Shaping a minibinder for a PadR family regulator

A tyrosine on one of the target's helices sits in the thick of this binding site, with binder phenylalanines gathered around it. The target is a transcription regulator PadR N-terminal domain-containing protein from Actinomycetota, and the binder is a helical miniprotein of 71 residues. All structures and effects described here come from computation, not from experiment.

Target sequence: MASKPLQEPAFLILSALAAGPLHGYGIAKDVEVSSDGRITLRVGTLYGAIDRLAAAGLVEVDHEEVVDSRLRRYYRLTAAGGVRLEAEAHRAEAQARRALERLGARRSPRTAAPSRSTGAAPSGLGTGPVPA

Starting binder: SKKFDKAFKAFQDAFEKYKHSSQDAFLNAFNDADDEAMVLVEAGGEGDDVLVEEDFFYLAFPFFSEYKKLN

Predicted complex (target, then binder):
Amino acid sequence: MASKPLQEPAFLILSALAAGPLHGYGIAKDVEVSSDGRITLRVGTLYGAIDRLAAAGLVEVDHEEVVDSRLRRYYRLTAAGGVRLEAEAHRAEAQARRALERLGARRSPRTAAPSRSTGAAPSGLGTGPVPA
Amino acid sequence: SKKFDKAFKAFQDAFEKYKHSSQDAFLNAFNDADDEAMVLVEAGGEGDDVLVEEDFFYLAFPFFSEYKKLN
């Protein structure tokens, strides 16, 4: 149900489908690219994840086609899947933002708030966020 | 194609052995077949005896679909 947190592969599958319908291999490749190669979905893992997401009402069949005698089943986000993905993305973004803000404050305490010992050496961790 | 037939056999064997098993066991067997087929991709091929990773998904899908019908 909606109360169970998404595992990273499930999150990335929904994210892959946010741009439009994809068949299984297309999903696997998008997940691989978007995870910078950390996640390579093998056939069993992919179809198992899709099945669980469909059972949860987050993904559904968009259409099927036959290409060179091979069946391609295309999947899409449901409305609930889009809502769930957006909620999970906001949560992850807020967590990442908090971490980066805390790291930035360590690097520039005198620019964010004056230190009680003015003139002390500042934290050396830098002031800019990591680019996206 | 010899490699295509070998890959098909790997997924077929996994299906036949695990078609009445739990979904986790079945899907793990499919991951093992994927690994087995990947060896054929990495070995390369001659002429039209070429296997690509996308083929695994096409080969496996009918077996997974049938598994869901059985269970």

That tyrosine is Tyr47, and Phe57, Phe61 and Phe64 meet it from the binder's third helix. The binder's second helix runs along the target from Arg42 to Thr45, while its first touches the target's Val43 and Arg70. Each step mutates the best binder so far, the incumbent, and is judged against it.

Step 1 combines F61L and F64Y in the third helix. If they are made, binding is predicted to be better. Leu61 keeps the old ring's contacts with the target's Tyr47, Leu71 and Arg73. Tyr64 gives up the target's Asp51 but hydrogen bonds to the Tyr47 backbone, and the binder's Ser65 gains a hydrogen bond to Arg73. Neither mutation can take sole credit, and both enter the incumbent.

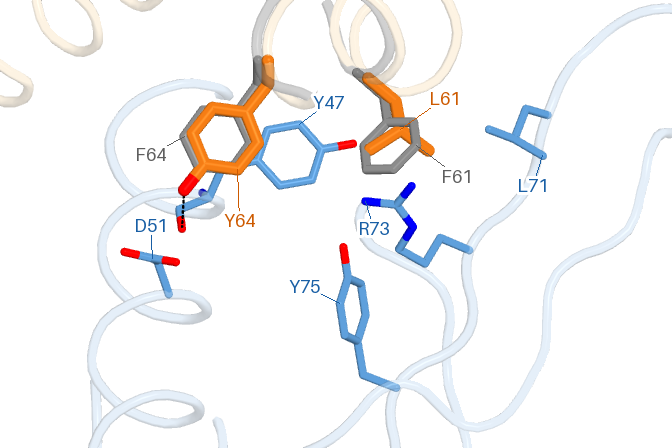
F61L and F64Y, with old side chains in gray, new ones in orange, and target residues including Tyr47, Asp51 and Arg73 in blue. These views use one predicted model apiece and draw its polar contacts as dashes; the text goes by what most predictions agree on, which may be fewer bonds.

Under E53N and E54L, in step 2, the predicted affinity moves downward. Both third-helix positions still touch the target's Tyr25, but leucine cannot keep Glu54's salt bridge to the target's Arg72, and the binder's Asp55 loses its own to Arg70. Removing two acids beside a basic patch may be the cost. The incumbent stays.

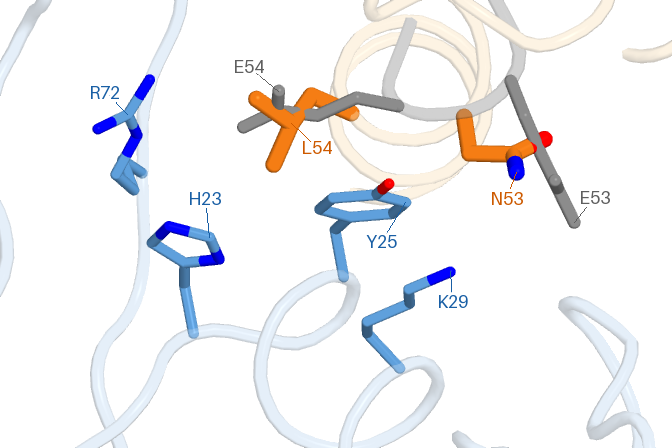
E53N and E54L beside the target's His23, Tyr25, Lys29 and Arg72.

In step 3, there is reason to expect that F57Q makes binding neither stronger nor weaker. Phe57 fills a pocket lined by the target's Gly24, Tyr25, Ala28, Val43 and Leu46, and its backbone hydrogen bonds to Tyr47. Glutamine keeps only Gly24 and Tyr25 of that lining, but its own hydrogen bond to Tyr47 may compensate. Phe57 is retained.

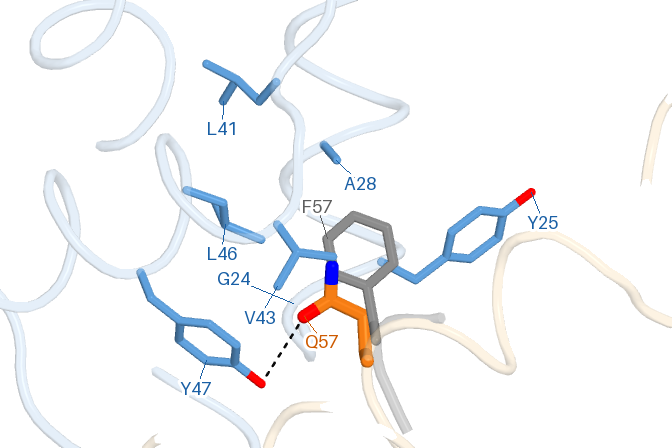
F57Q among target residues including Gly24, Tyr25, Val43 and Tyr47.

If D34N is made, as in step 4, modelled binding is likely to be better. This second-helix residue still lies against the target's Arg42 and hydrogen bonds to the backbone of Val43, and now it also nestles against that valine. A neutral amide plausibly suits this partly greasy spot better than a charged carboxylate. Asn34 joins the incumbent.

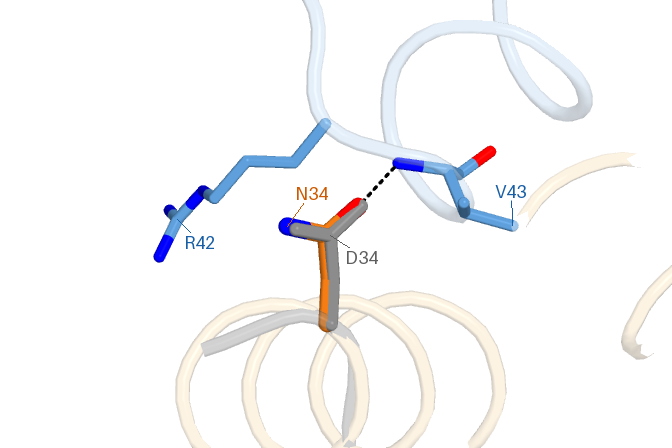
D34N next to the target's Arg42 and Val43.

Under E36D, in step 5, the computed affinity hardly moves. The mutation shortens an acid on the second helix, and neither version has a lasting contact with the target, so there is probably little to gain or lose. Glu36 stays.

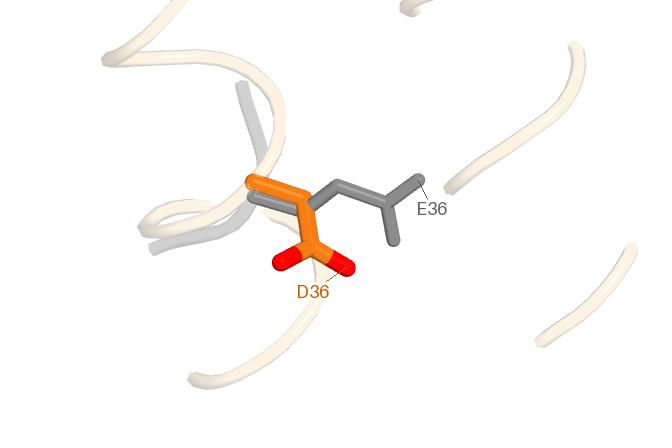
E36D, with no target residue near enough to be drawn.

Step 6 tries E54D, and there is reason to expect binding of much the same strength. The shorter acid still touches the target's Tyr25 and pairs with its Arg72. The binder's Tyr58 lets go of Arg72, and its Glu53 comes close to the like charge of the target's Glu32, at no evident net cost. The incumbent keeps Glu54.

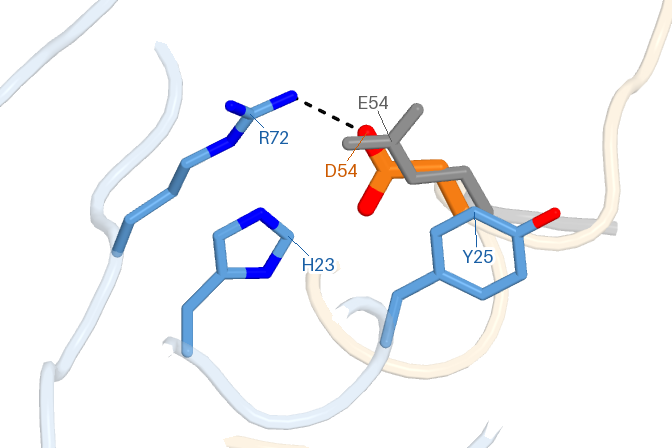
E54D with the target's His23, Tyr25 and Arg72.

If F4M is made, in step 7, predicted binding is comparable. Phe4, on the first helix, leans on the target's Arg70, whereas methionine only grazes it. Elsewhere the binder's Lys68 settles against the target's Asp51. The ring's contact seems to be a minor one, but with nothing gained Phe4 remains.

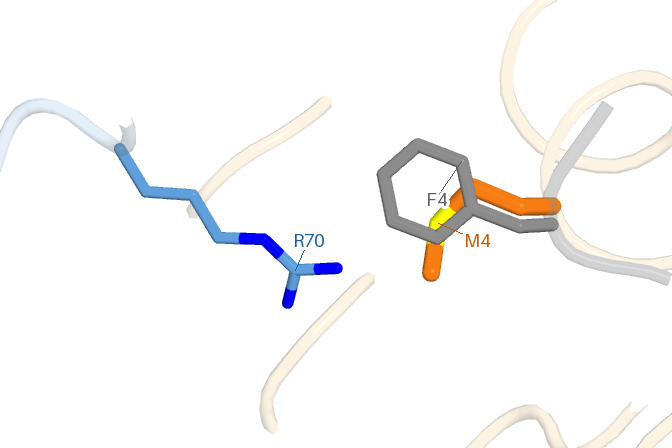
F4M near the target's Arg70.

Under E54I, in step 8, the modelled affinity holds about level. Isoleucine loses the glutamate's contacts with the target's Tyr25 and Arg72, but its neighbours on the binder appear to cover for it. Glu53 hydrogen bonds to Tyr25, and Asp55 takes over the salt bridge to Arg72. A run of acids can evidently share such work. The mutation is not kept.

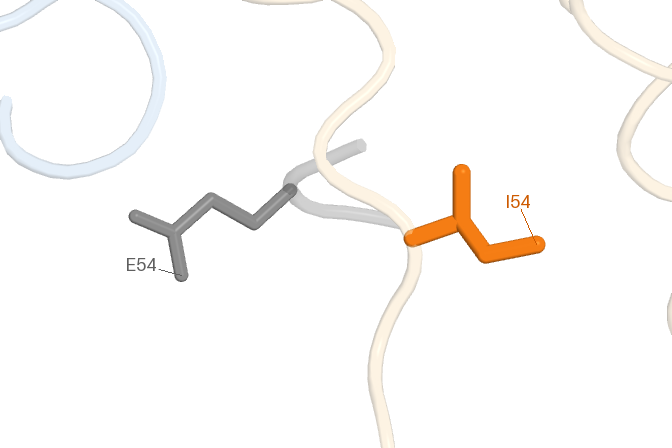
E54I, with the old binder overlaid on the new pose and no target residue close enough to draw.

Step 9 pairs L27N with L61F, which are expected to make binding neither stronger nor weaker. Asn27, on the second helix, covers the target's Gly44 as leucine does, and Phe61 meets the same target residues as Leu61. The binder's Gln23 and Ser65 lose their hydrogen bonds, while its Ala60 reaches the target's Val43. Both leucines stay.

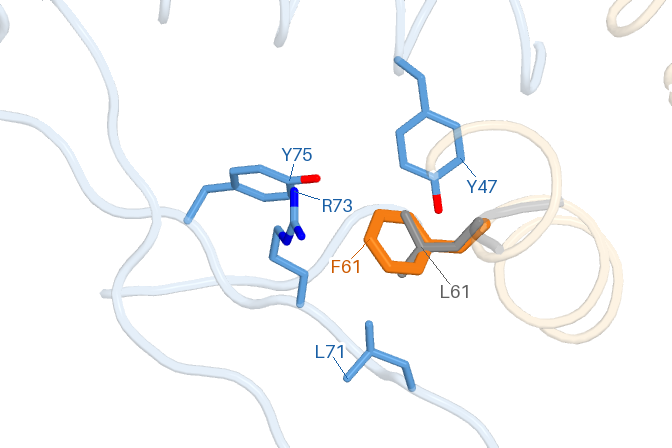
L61F against the target's Tyr47, Leu71, Arg73 and Tyr75.

If F57S is made, in step 10, binding is predicted to be far poorer. Serine touches only Val43 in the target's pocket, and the hydrogen bond to Tyr47 disappears. The binder's Phe4 and Phe11 also come off the target, and new polar contacts elsewhere do not rescue the design. Since glutamine is tolerated here, the likely trouble is serine's short reach more than the missing ring. The incumbent stands.

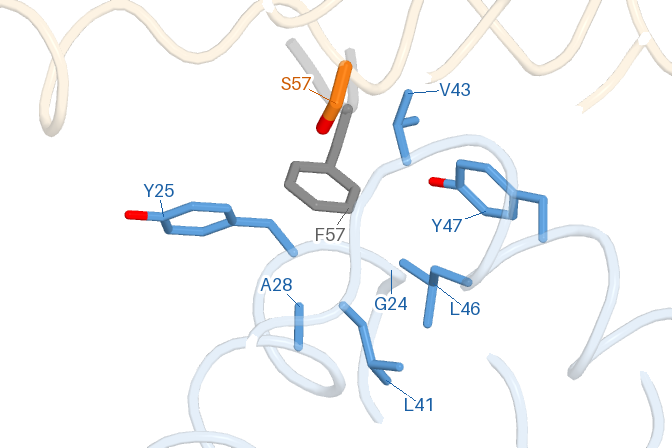
F57S among target residues including Tyr25, Ala28, Val43 and Leu46.

Under F4M and E54R together, in step 11, the predicted affinity is essentially unmoved. Met4 has no stable hold on the target, and Arg54 rests on the target's Tyr25 without the salt bridge to Arg72. That even a charge reversal passes suggests this bridge is dispensable. Neither mutation is carried forward.

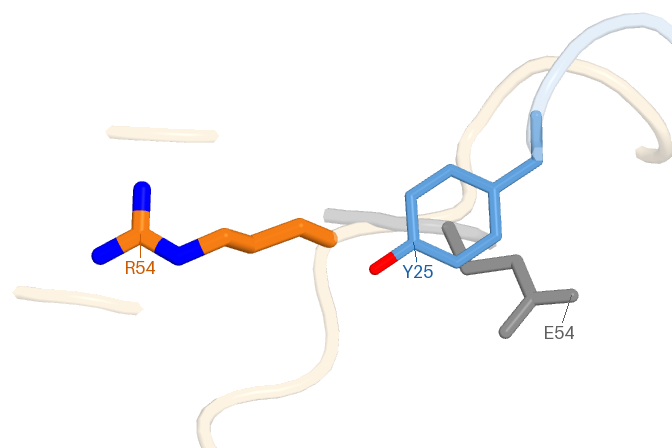
E54R by the target's Tyr25, with the old binder overlaid on the new pose.

In step 12, there is reason to expect that Q23K and L61D leave binding about as strong as before. Lys23, on the second helix, turns a hydrogen bond with the target's Asp51 into a salt bridge. Asp61 pairs with the target's Arg73 and hydrogen bonds to both it and Tyr47, while the binder's Phe57 loses its backbone bond to that tyrosine. The cost of stripping water from new charges may cancel what they add. The incumbent is unchanged.

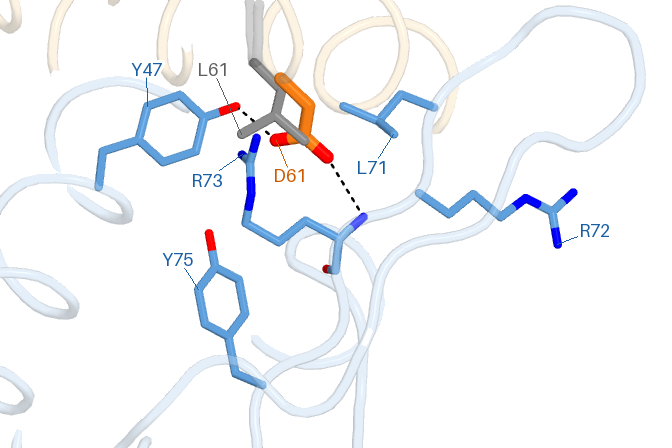
L61D with the target's Tyr47, Leu71, Arg72, Arg73 and Tyr75.

If F56I and Y64F are made, in step 13, computed binding is likely to be better. Position 56, on the third helix, only brushes the target's Val43 either way. Phe64 trades the hydrogen bond to the target's Tyr47 backbone for contact with Asp51. Elsewhere, the binder's Glu53 gains a salt bridge to the target's Lys29, and its Leu27 and Ala60 meet the target's Gly48 and Val43, although its Leu61 leaves Leu71. The binder may be seated better overall, through either mutation or both. The pair enters the incumbent.

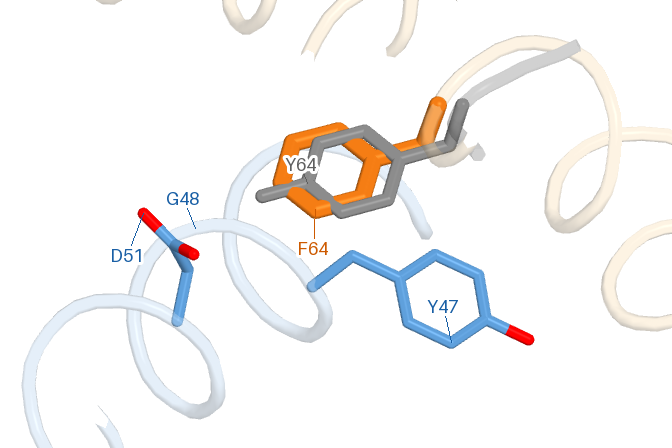
Y64F beside the target's Tyr47, Gly48 and Asp51.

Under F57M and A60Y, in step 14, the predicted affinity moves sharply downward. Methionine keeps the target's Tyr25, Val43 and Leu46 but loses Gly24, Ala28 and the hydrogen bond to Tyr47. Tyr60 extends to Tyr47, while the binder's Phe11 and Ser65 lose their contacts. A poorly filled pocket, a bulky ring at 60, or both could be responsible. The pair is dropped.

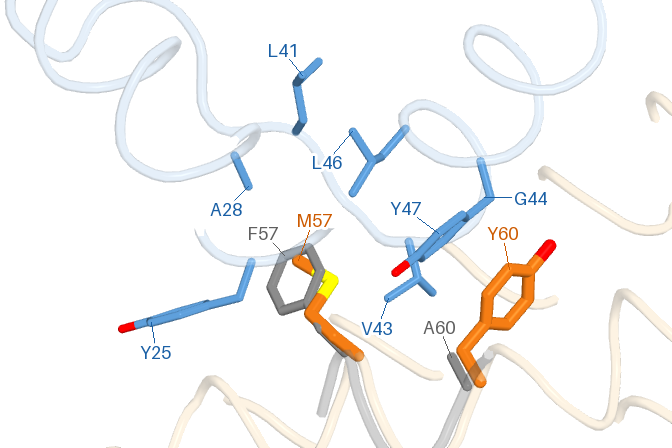
F57M and A60Y among target residues including Tyr25, Val43, Leu46 and Tyr47.

Step 15 brings N31R and F64H, and there is reason to expect much weaker binding. Asn31, on the second helix, hydrogen bonds to the target's backbone at Gly44 and Thr45 and to the Thr45 side chain. Arginine loses all of this and merely skims the target's Arg42, a like charge. His64 stays on the target's Tyr47 and hydrogen bonds to Asp51. The lost asparagine network looks the likelier cause, though it is not tested alone. Neither mutation is kept.

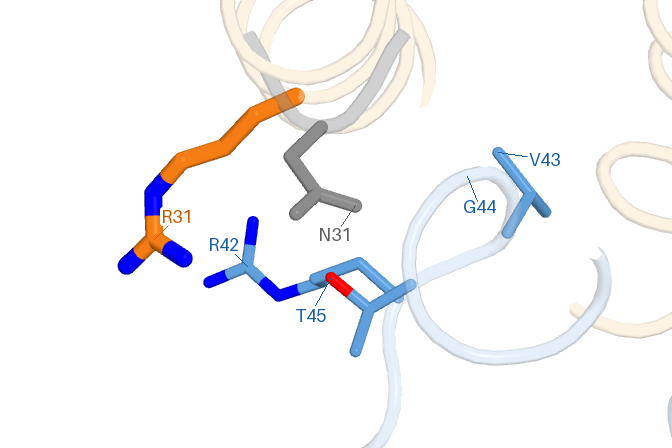
N31R facing the target's Arg42, Val43, Gly44 and Thr45.

If L27V and I56V are made, in step 16, binding is expected to be comparable. Val27 still covers the target's Gly44 but falls short of Gly48, which the binder's Phe64 picks up in place of Asp51. Val56 remains at the fringe of the target's Val43. Both positions seem to accept a smaller side chain, and the incumbent stays.

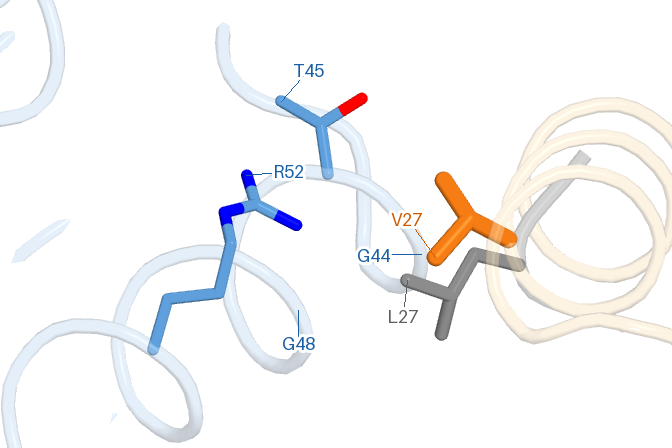
L27V near the target's Gly44, Thr45, Gly48 and Arg52.

Under A60M, in step 17, the modelled affinity shows no real movement. Methionine keeps alanine's contact with the target's Val43 and adds Tyr47, but the binder's Leu27, Ser65 and Lys68 each give up some contact. A flexible side chain apparently fits here, with gains and losses in balance. Ala60 is retained.

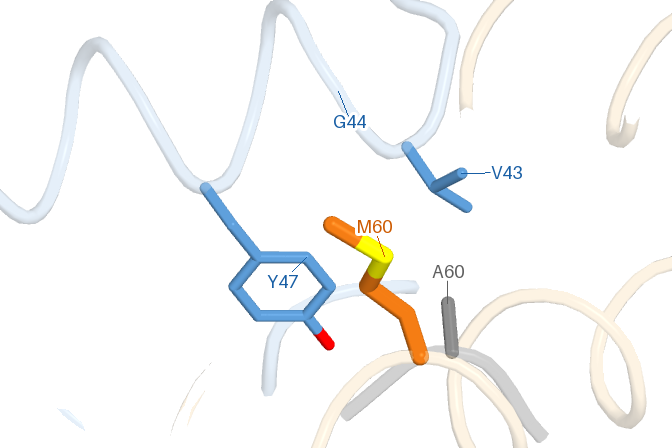
A60M with the target's Val43, Gly44 and Tyr47.

The best design overall is the incumbent from step 13. It differs from the start by D34N, F56I and F61L, with position 64 back at phenylalanine. It is predicted to bind far better than the starting binder, and its interface is modelled with confidence.

Final binder: SKKFDKAFKAFQDAFEKYKHSSQDAFLNAFNDANDEAMVLVEAGGEGDDVLVEEDIFYLALPFFSEYKKLN

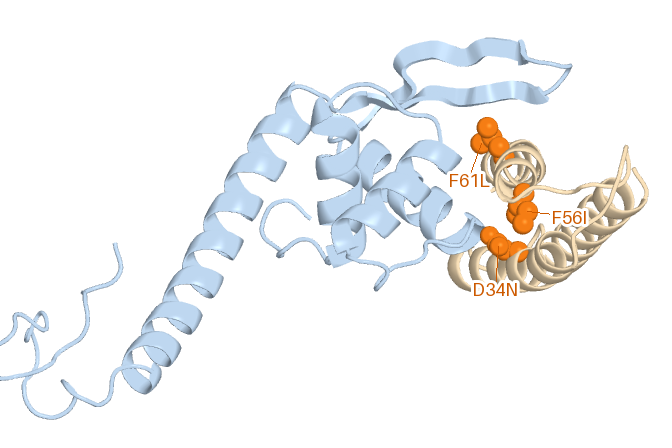
The whole final complex, with the target in pale blue, the binder in pale orange and the side chains that differ from the start as orange spheres.

For this target, the predictions favor a binder anchored through its second and third helices. Binder position 57 needs enough reach to meet the target's Gly24 and Tyr25, ideally with a hydrogen bond to Tyr47. Phenylalanine serves, and glutamine is tolerated. On the second helix, the favored residues are short neutral amides, Asn31 and Asn34, which bond to the target's backbone from Val43 to Thr45. Around the target's Tyr47, the best design places the hydrophobic Leu61 and Phe64, although these positions change only in pairs and other side chains can work there.

The predictions are more relaxed about binder positions 4, 27, 36 and 54, and extra salt bridges bring no automatic reward. They argue most clearly against a side chain as small as serine at 57. On the evidence of paired mutations, they also disfavor methionine at 57 with tyrosine at 60, arginine at 31 with histidine at 64, and removing the acids at 53 and 54 together.